# Substitutions in a minibinder against macrocin O-methyltransferase

The target is macrocin O-methyltransferase from Alphaproteobacteria.

Target sequence: MSEKKQKQIMIDLSKAESYFRGGGMTIINKNFHFLLDKNFMEINKSLASDDKEEKRIWKNHIFCNFFDNGLHIEGDLVECGVYKGFSCAVACNYLNFERYKNKKLFLFDTWDGIPDDQLDDIRKKYPEMNNKYKSEENLELVNERFKKFPNVIKVKGKIPESFKSISLPDKISFLHLDLNTHIGEILALEKLFSRMSKGAICLLDDFGETIGKEQMIHEKKWFLERNHYVCEIPTGQAFVIKH

Starting binder: SAREFLLITVDYDDDGDVEVEVALLEQDDDGDVREVPFDLYYLEVRLSDDGDSVTVTVVFRNASGNYFYIVTTIEL

Predicted starting complex, target first:
Amino acid sequence: MSEKKQKQIMIDLSKAESYFRGGGMTIINKNFHFLLDKNFMEINKSLASDDKEEKRIWKNHIFCNFFDNGLHIEGDLVECGVYKGFSCAVACNYLNFERYKNKKLFLFDTWDGIPDDQLDDIRKKYPEMNNKYKSEENLELVNERFKKFPNVIKVKGKIPESFKSISLPDKISFLHLDLNTHIGEILALEKLFSRMSKGAICLLDDFGETIGKEQMIHEKKWFLERNHYVCEIPTGQAFVIKH
Amino acid sequence: SAREFLLITVDYDDDGDVEVEVALLEQDDDGDVREVPFDLYYLEVRLSDDGDSVTVTVVFRNASGNYFYIVTTIEL
């Protein structure tokens, strides 16, 4: 016979400063001024297709700022590994990307899952992890999200082969890698890193994720061999400034 | 001025069954308290190995759009 008991506590939010938690981090007693940007918060909320996307608010804050840096540097913007296109959709709407007539955004994805020869060890062991990337709904959502942006170019296919199906930009002002394996990301870097303009950002979405430990090991080495250091971000992202 | 409180209610028994509910409360200048709506994004409840405490993790946004992440340990 179990006896039911109850405890209640009240936490006075006026004595707690701002908190944020998401993506495996906790931040307390800081001013999070980007949370006061009503336009950014509304765009992120309104474009999010589910709670997973809405929780990316801090990642999208960082993404939008590095995307914006790329708008002011010579070259075009590139993302490899697009999925549903959420981060780019937020940035394009927040920054009014359609108004940048001399800039293009290239979106590279198979929209048919991570290729078998690019799977890391964990995804070879648990192939069902790749299933969410195979849904035809992903590309349908990308098409809807980018229909008002004539300067966004979608390139379907496996990299690096799909780089040949289009004229790659001579200069890249922002490079976002979200292919979820070091194999695919290094293949992209082999073709794209030398095109990056001085001061351009290469943003790595999964570098700090524990499941992607091989990304951290192999990609850090790849950059260090080229005299570039990877700056880690508490969100699990990381970035490299091209010099 | 209005004050906001996160109310955490822990219902438990000696068998280690634990249920947690959260509510956002607002107190006006007259001291009257009412429950107000909020966006709850995350609620995790972890009973300690000895069963003497629970750690509750809550992520929410209040009506003003402020993100709150609360981690607290409640002695049972």

All structures and binding effects here are computed, and would need experiments to confirm them.

## Round 1: R3N

R3N leaves predicted affinity about the same. In the binder's first strand, R3 forms a salt bridge with target D12, while the shorter, neutral asparagine finds no lasting partner. Binder Y69 gains a backbone hydrogen bond with target Y19. The salt bridge appears dispensable, but the starting design stays.

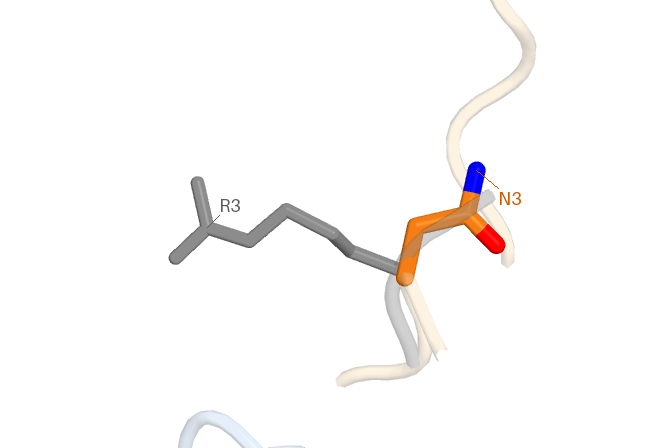
R3N with the old binder overlaid on the new pose and no target residue near enough to draw; close-ups show old side chains in gray, new ones in orange and target residues in blue. The close-ups each come from a single predicted structure, whose polar contacts are dashed; the text counts only contacts that most of the models share.

## Round 2: V10K

Computed binding goes down with V10K. Like valine, the lysine pairs backbone to backbone with target K7, and it adds packing there and a hydrogen bond to the target's K5 backbone. But the pose shifts: binder Y12 loses its backbone bond with target K5 and its packing on Q6, and binder D14 loses its salt bridge with K5. Valine's branched shape probably supports this strand better.

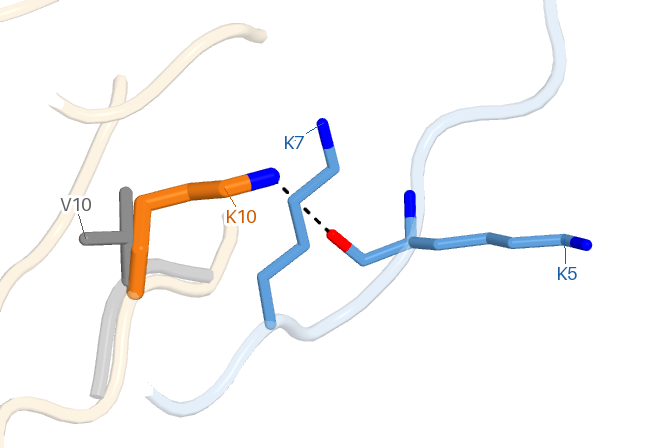
V10K beside target K5 and K7, with the old binder overlaid on the new pose.

## Round 3: E4D + L25D + L76K

Predicted affinity falls with E4D + L25D + L76K. Binder position 4 keeps its backbone bond and packing with target L13, while positions 25 and 76 still only graze target M10 and K7. Elsewhere some packing appears, but binder Y12 leaves target Q6 and binder D14 loses its salt bridge with K5. No single substitution can be blamed.

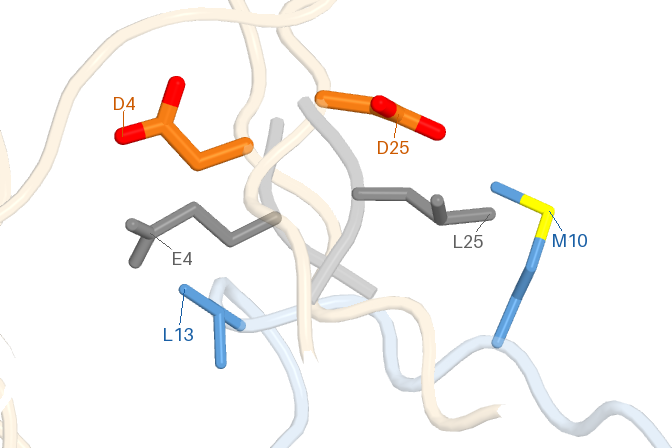
E4D and L25D with target M10 and L13.

## Round 4: E4K + D14Q + V59E

With E4K + D14Q + V59E, computed binding goes up. Binder K4 extends the backbone pairing from target L13 to S14. In a binder loop, Q14 gives up the salt bridge with target K5, and in the fifth strand, E59 comes just within reach of target L35 and M41.

The pose also shifts, trading some packing on target I11 and L13 for new contacts at binder R46, which packs on target D50 and forms a salt bridge with E54. The credit cannot be divided, and all three substitutions carry forward.

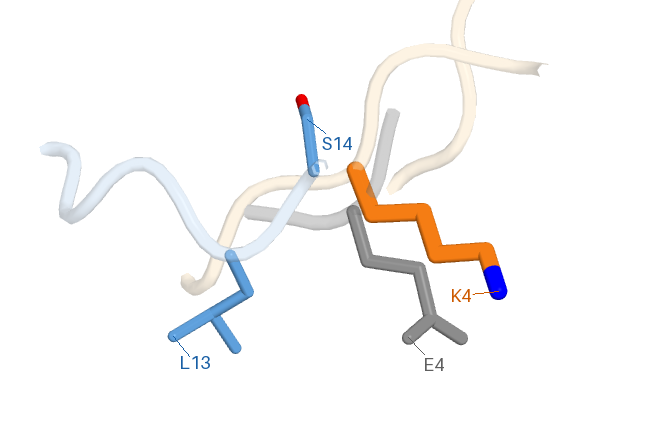
E4K beside target L13 and S14, with the old binder overlaid on the new pose.

## Round 5: R46I + F68Y + E75N

R46I + F68Y + E75N lowers predicted affinity. In the binder's fourth strand, isoleucine still packs near target D50 and E54, but cannot make arginine's salt bridge with E54 or its hydrogen bond to the A48 backbone. Binder Y68 bonds to the backbone of target A16 but packs less widely than phenylalanine. Position 75 keeps its backbone bond to target K7. Losing a positive charge beside acidic residues is one plausible cost.

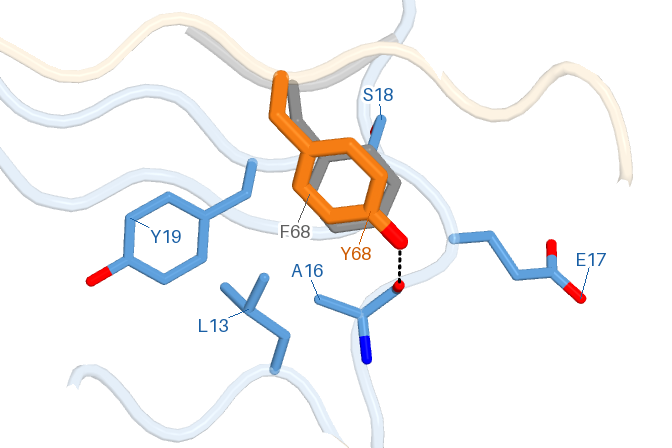
F68Y among target L13, A16, E17, S18 and Y19.

## Round 6: L25D

On its own, L25D makes no real difference to computed binding. The leucine, in the binder's second strand, only brushes target M10, and aspartate makes no persistent contact. New packing and a salt bridge appear along the binder's first strand without a net benefit. This position seems peripheral, and L25 stays.

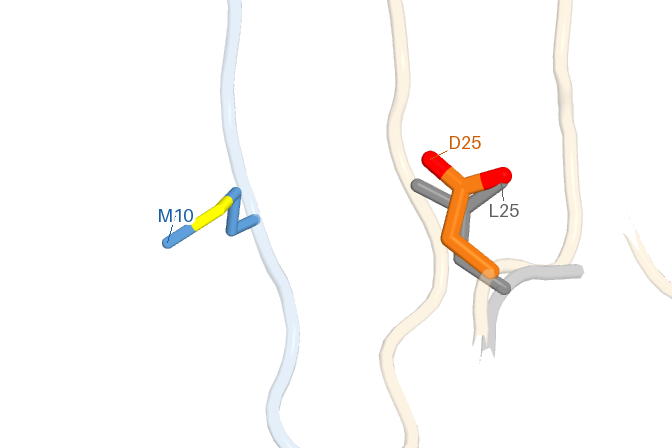
L25D near target M10.

## Round 7: V10N

Predicted affinity falls sharply with V10N. The backbone bond with target K7 survives, but binder Y12 loses its packing on target Q6, and binder Y69 its packing on M41. Those losses hardly explain so large a drop. Asparagine favors strands much less than valine does, and both polar replacements here disturb Y12, suggesting that V10 holds the binder's strand in shape.

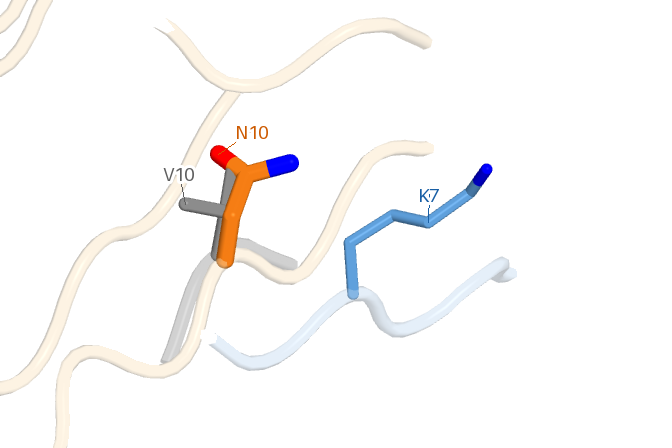
V10N opposite target K7.

## Round 8: F68Y

Tested alone, F68Y sends computed binding down. In the binder's sixth strand, F68 lies against target L13 and the stretch from A16 to Y19. Tyrosine's hydroxyl allows a hydrogen bond to the A16 backbone, but packing on A16 and E17 disappears. In this design, the bond apparently does not repay the lost packing.

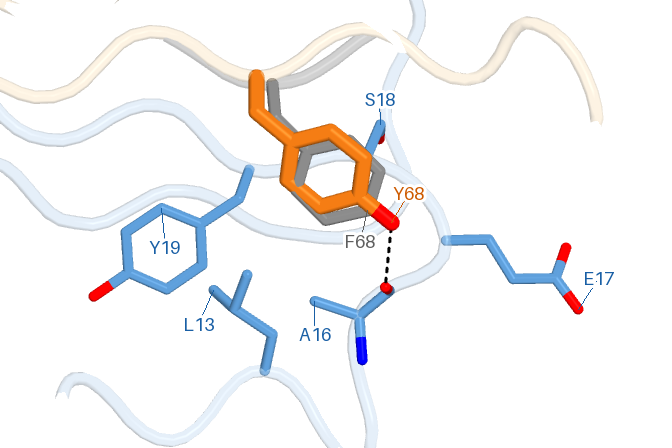
F68Y with target L13 and A16 through Y19.

## Round 9: E44D + E59P

Predicted affinity drops with E44D + E59P. Binder E44 packs on target K45 but sits near the like-charged E54, whereas D44 forms a salt bridge with K45. Binder P59 remains at the fringe of target M41. Meanwhile, binder R46 loses its salt bridge and packing with target E54. That loss may matter, as may proline, which lacks the backbone NH a strand uses for pairing.

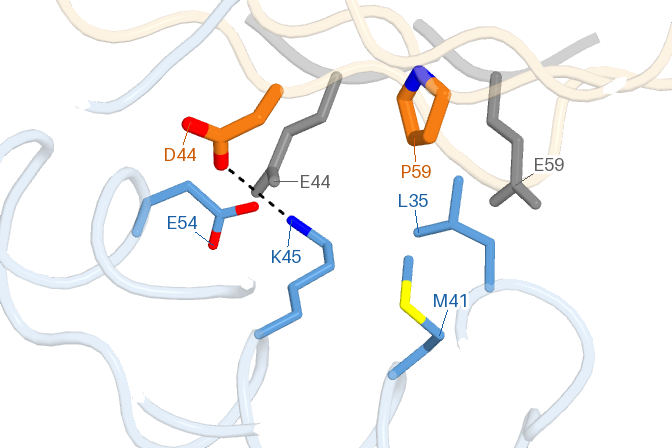
E44D and E59P with target L35, M41, K45 and E54.

## Round 10: Y12W + Q14D + R46E

Computed binding goes down for Y12W + Q14D + R46E. Tryptophan reproduces the tyrosine's backbone bond with target K5 and its packing on K5, Q6 and K7. Binder D14 restores the salt bridge with K5. Binder E46, however, loses arginine's contacts and puts a negative charge near target E54, making it the likeliest culprit.

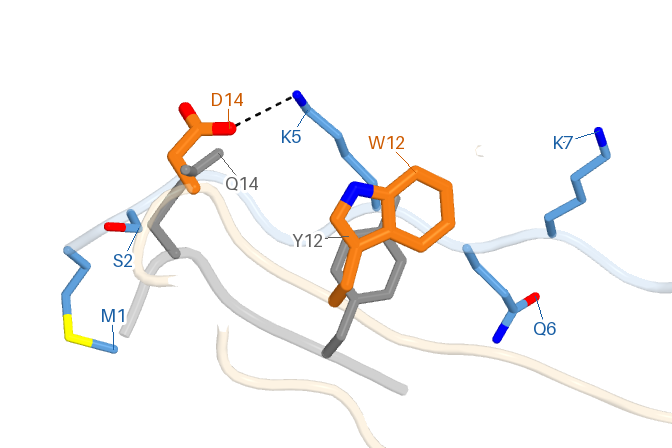
Y12W and Q14D beside target M1, S2, K5, Q6 and K7.

## Round 11: K4Q + Y12W + N66D

K4Q + Y12W + N66D brings predicted affinity down. Binder Q4 keeps its backbone bond with target L13 but loses S14, and W12 again matches tyrosine's contacts. Binder N66 packs on and hydrogen bonds to target E17, while aspartate loses touch, perhaps through charge repulsion. Binder R46 also loses packing on target D50 and E54. Despite some new packing elsewhere, there are several possible causes.

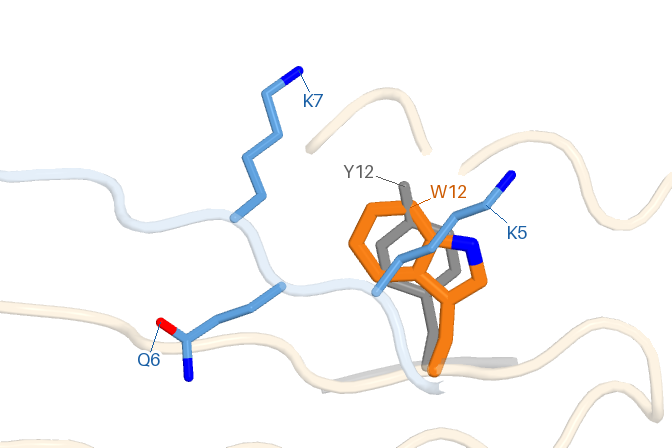
Y12W against target K5, Q6 and K7, with the old binder overlaid on the new pose.

## Round 12: R46E

With R46E alone, computed binding goes down. The binder loses its hydrogen bond to the target's A48 backbone, its packing on D50 and E54, and its salt bridge with E54. In their place, two negative charges sit close together. This supports the inference that the target's acidic patch favors a long, positive side chain.

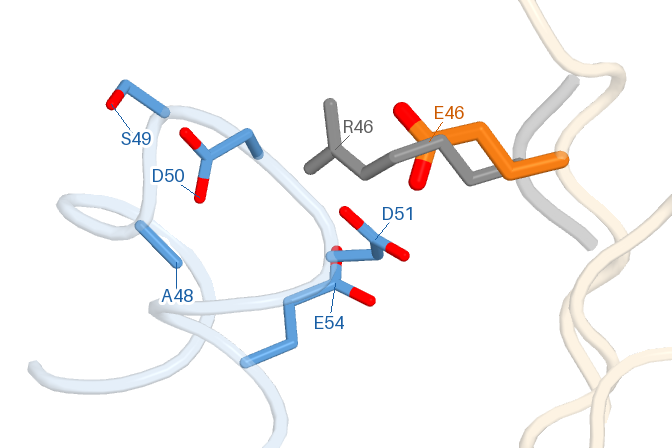
R46E facing target A48, S49, D50, D51 and E54.

## Round 13: E44A

Predicted affinity rises with E44A. Alanine gives up glutamate's packing on target K45 and has no lasting target contact, but it also removes a negative charge near target E54. Binder R46 gains a hydrogen bond to the target's S49 backbone, and binder L6 packs on I11. Relief of repulsion probably outweighs the lost contact. A44 joins the best design so far.

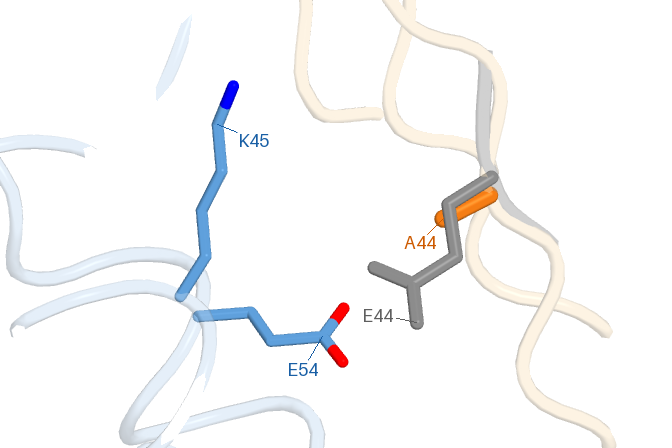
E44A near target K45 and E54.

## Round 14: N62H

N62H reduces computed binding. Asparagine, in the binder's fifth strand, only skims target E17, and histidine has no stable contact. Binder K4 gains a hydrogen bond to the target's A16 backbone, while binder L6 loses its packing on I11. These small changes do not clearly explain the result.

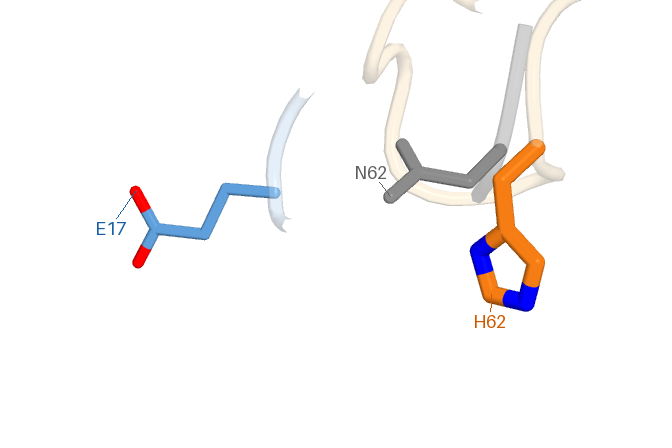
N62H near target E17.

## Round 15: Y12H + E59P + I74R

Predicted affinity falls steeply with Y12H + E59P + I74R, and the complex can no longer be modelled reliably. In the best design so far, binder Y12 lies along target K5 to K7, E59 forms a salt bridge with target K45, and I74 packs on target I9. A smaller ring, a proline in a strand and a charge at a hydrophobic contact could each hurt, but their new contacts are unknown.

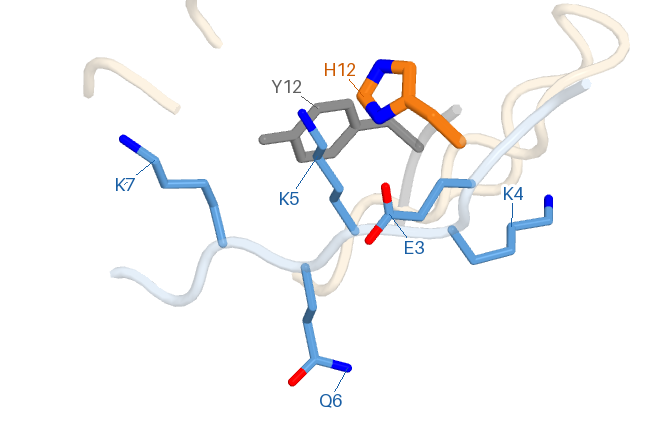
Y12H overlaid on the earlier design's pose, beside target E3 through K7.

## Round 16: K4L

Computed binding goes up with K4L. Leucine keeps lysine's backbone bonds with target L13 and S14, and its hydrophobic side chain may suit the packing on L13 better. Elsewhere, binder T57 bonds to target E54, binder Y67 pairs with the E17 backbone, and binder T72 packs on I9. Some contacts fade, including those gained with E44A, so the benefit may not be purely local. L4 carries forward.

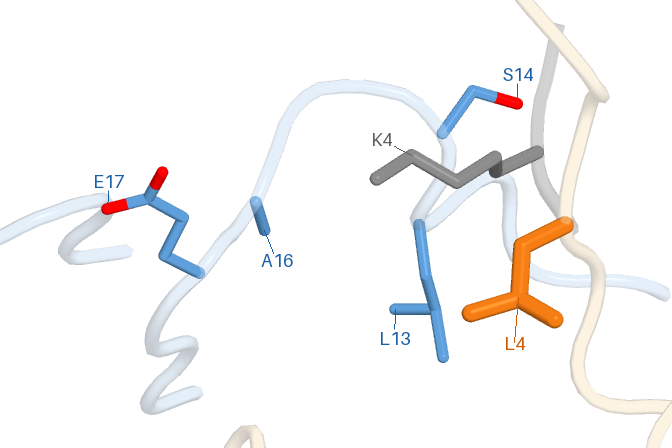
K4L with target L13, S14, A16 and E17.

## Round 17: D13L + F68Y

D13L + F68Y raises predicted affinity. Binder position 13 moves its packing from target S2 to K4, where leucine could rest against the lysine's hydrocarbon stem. Binder Y68 adds the hydrogen bond to target A16, and binder I74 gains packing on target K7.

F68Y alone lowered computed binding in round 8, but by now F68 packs only on target L13 and Y19, and tyrosine keeps both. The bond may therefore come at less cost, or D13L may supply the gain. Both substitutions are kept.

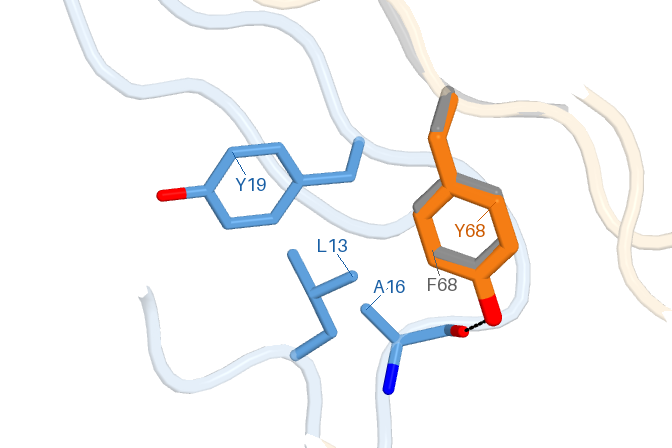
F68Y with target L13, A16 and Y19.

## Round 18: F5H + Y69F

Computed binding goes down sharply with F5H + Y69F. Binder H5 still packs on target M10 and D12. Binder F69 retains tyrosine's backbone bonds with target Y19 and R21 and its packing on F20, M41 and I57, adding L35. Along the binder's first strand, some contacts appear, but L4 loses a bond to target S14, I8 leaves target I9, and L13 leaves target K4. The contacts do not account for the size of the drop or show which substitution causes it.

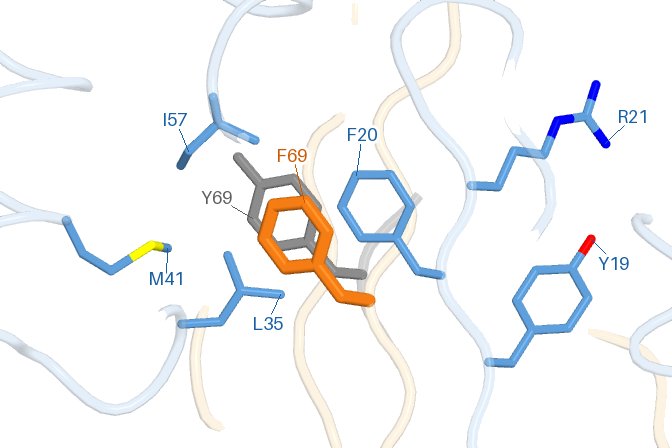
Y69F among target Y19, F20, R21, L35, M41 and I57.

## The resulting design

The best design overall comes from round 17 and carries E4L + D13L + D14Q + E44A + V59E + F68Y. Its predicted affinity is far above that of the starting binder, and its interface is modelled with confidence.

Final binder: SARLFLLITVDYLQDGDVEVEVALLEQDDDGDVREVPFDLYYLAVRLSDDGDSVTVTVEFRNASGNYYYIVTTIEL

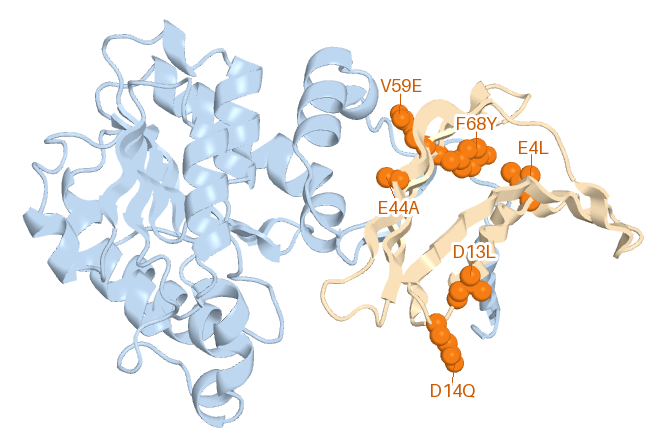
The final complex, with the target in pale blue, the binder in pale orange and side chains that differ from the start as orange spheres.

## What this target wants from a binder

The predictions favor two stretches of backbone pairing: binder positions 4 to 12 along target K5 to S14, and binder positions 67 to 71 along target E17 to R21. Leucine is favored at binder position 4, against target L13, and valine at 10. The best model also has aromatic rings at binder positions 5, 12, 68 and 69, and isoleucines at 8 and 74 against target I9, though their individual worth is mostly untested. Tyrosine at 68 is favored only in the later design, alongside leucine at 13.

Near target D50, D51 and E54, the predictions favor arginine at binder position 46 and a small, neutral alanine at 44. Binder E59 complements target K45, while positions 3 and 25 appear more tolerant.

The predictions argue against glutamate near target E54, lysine or asparagine at binder position 10, histidine at 62, and F5H + Y69F. Proline at 59 also looks risky, although it was only tried in combination.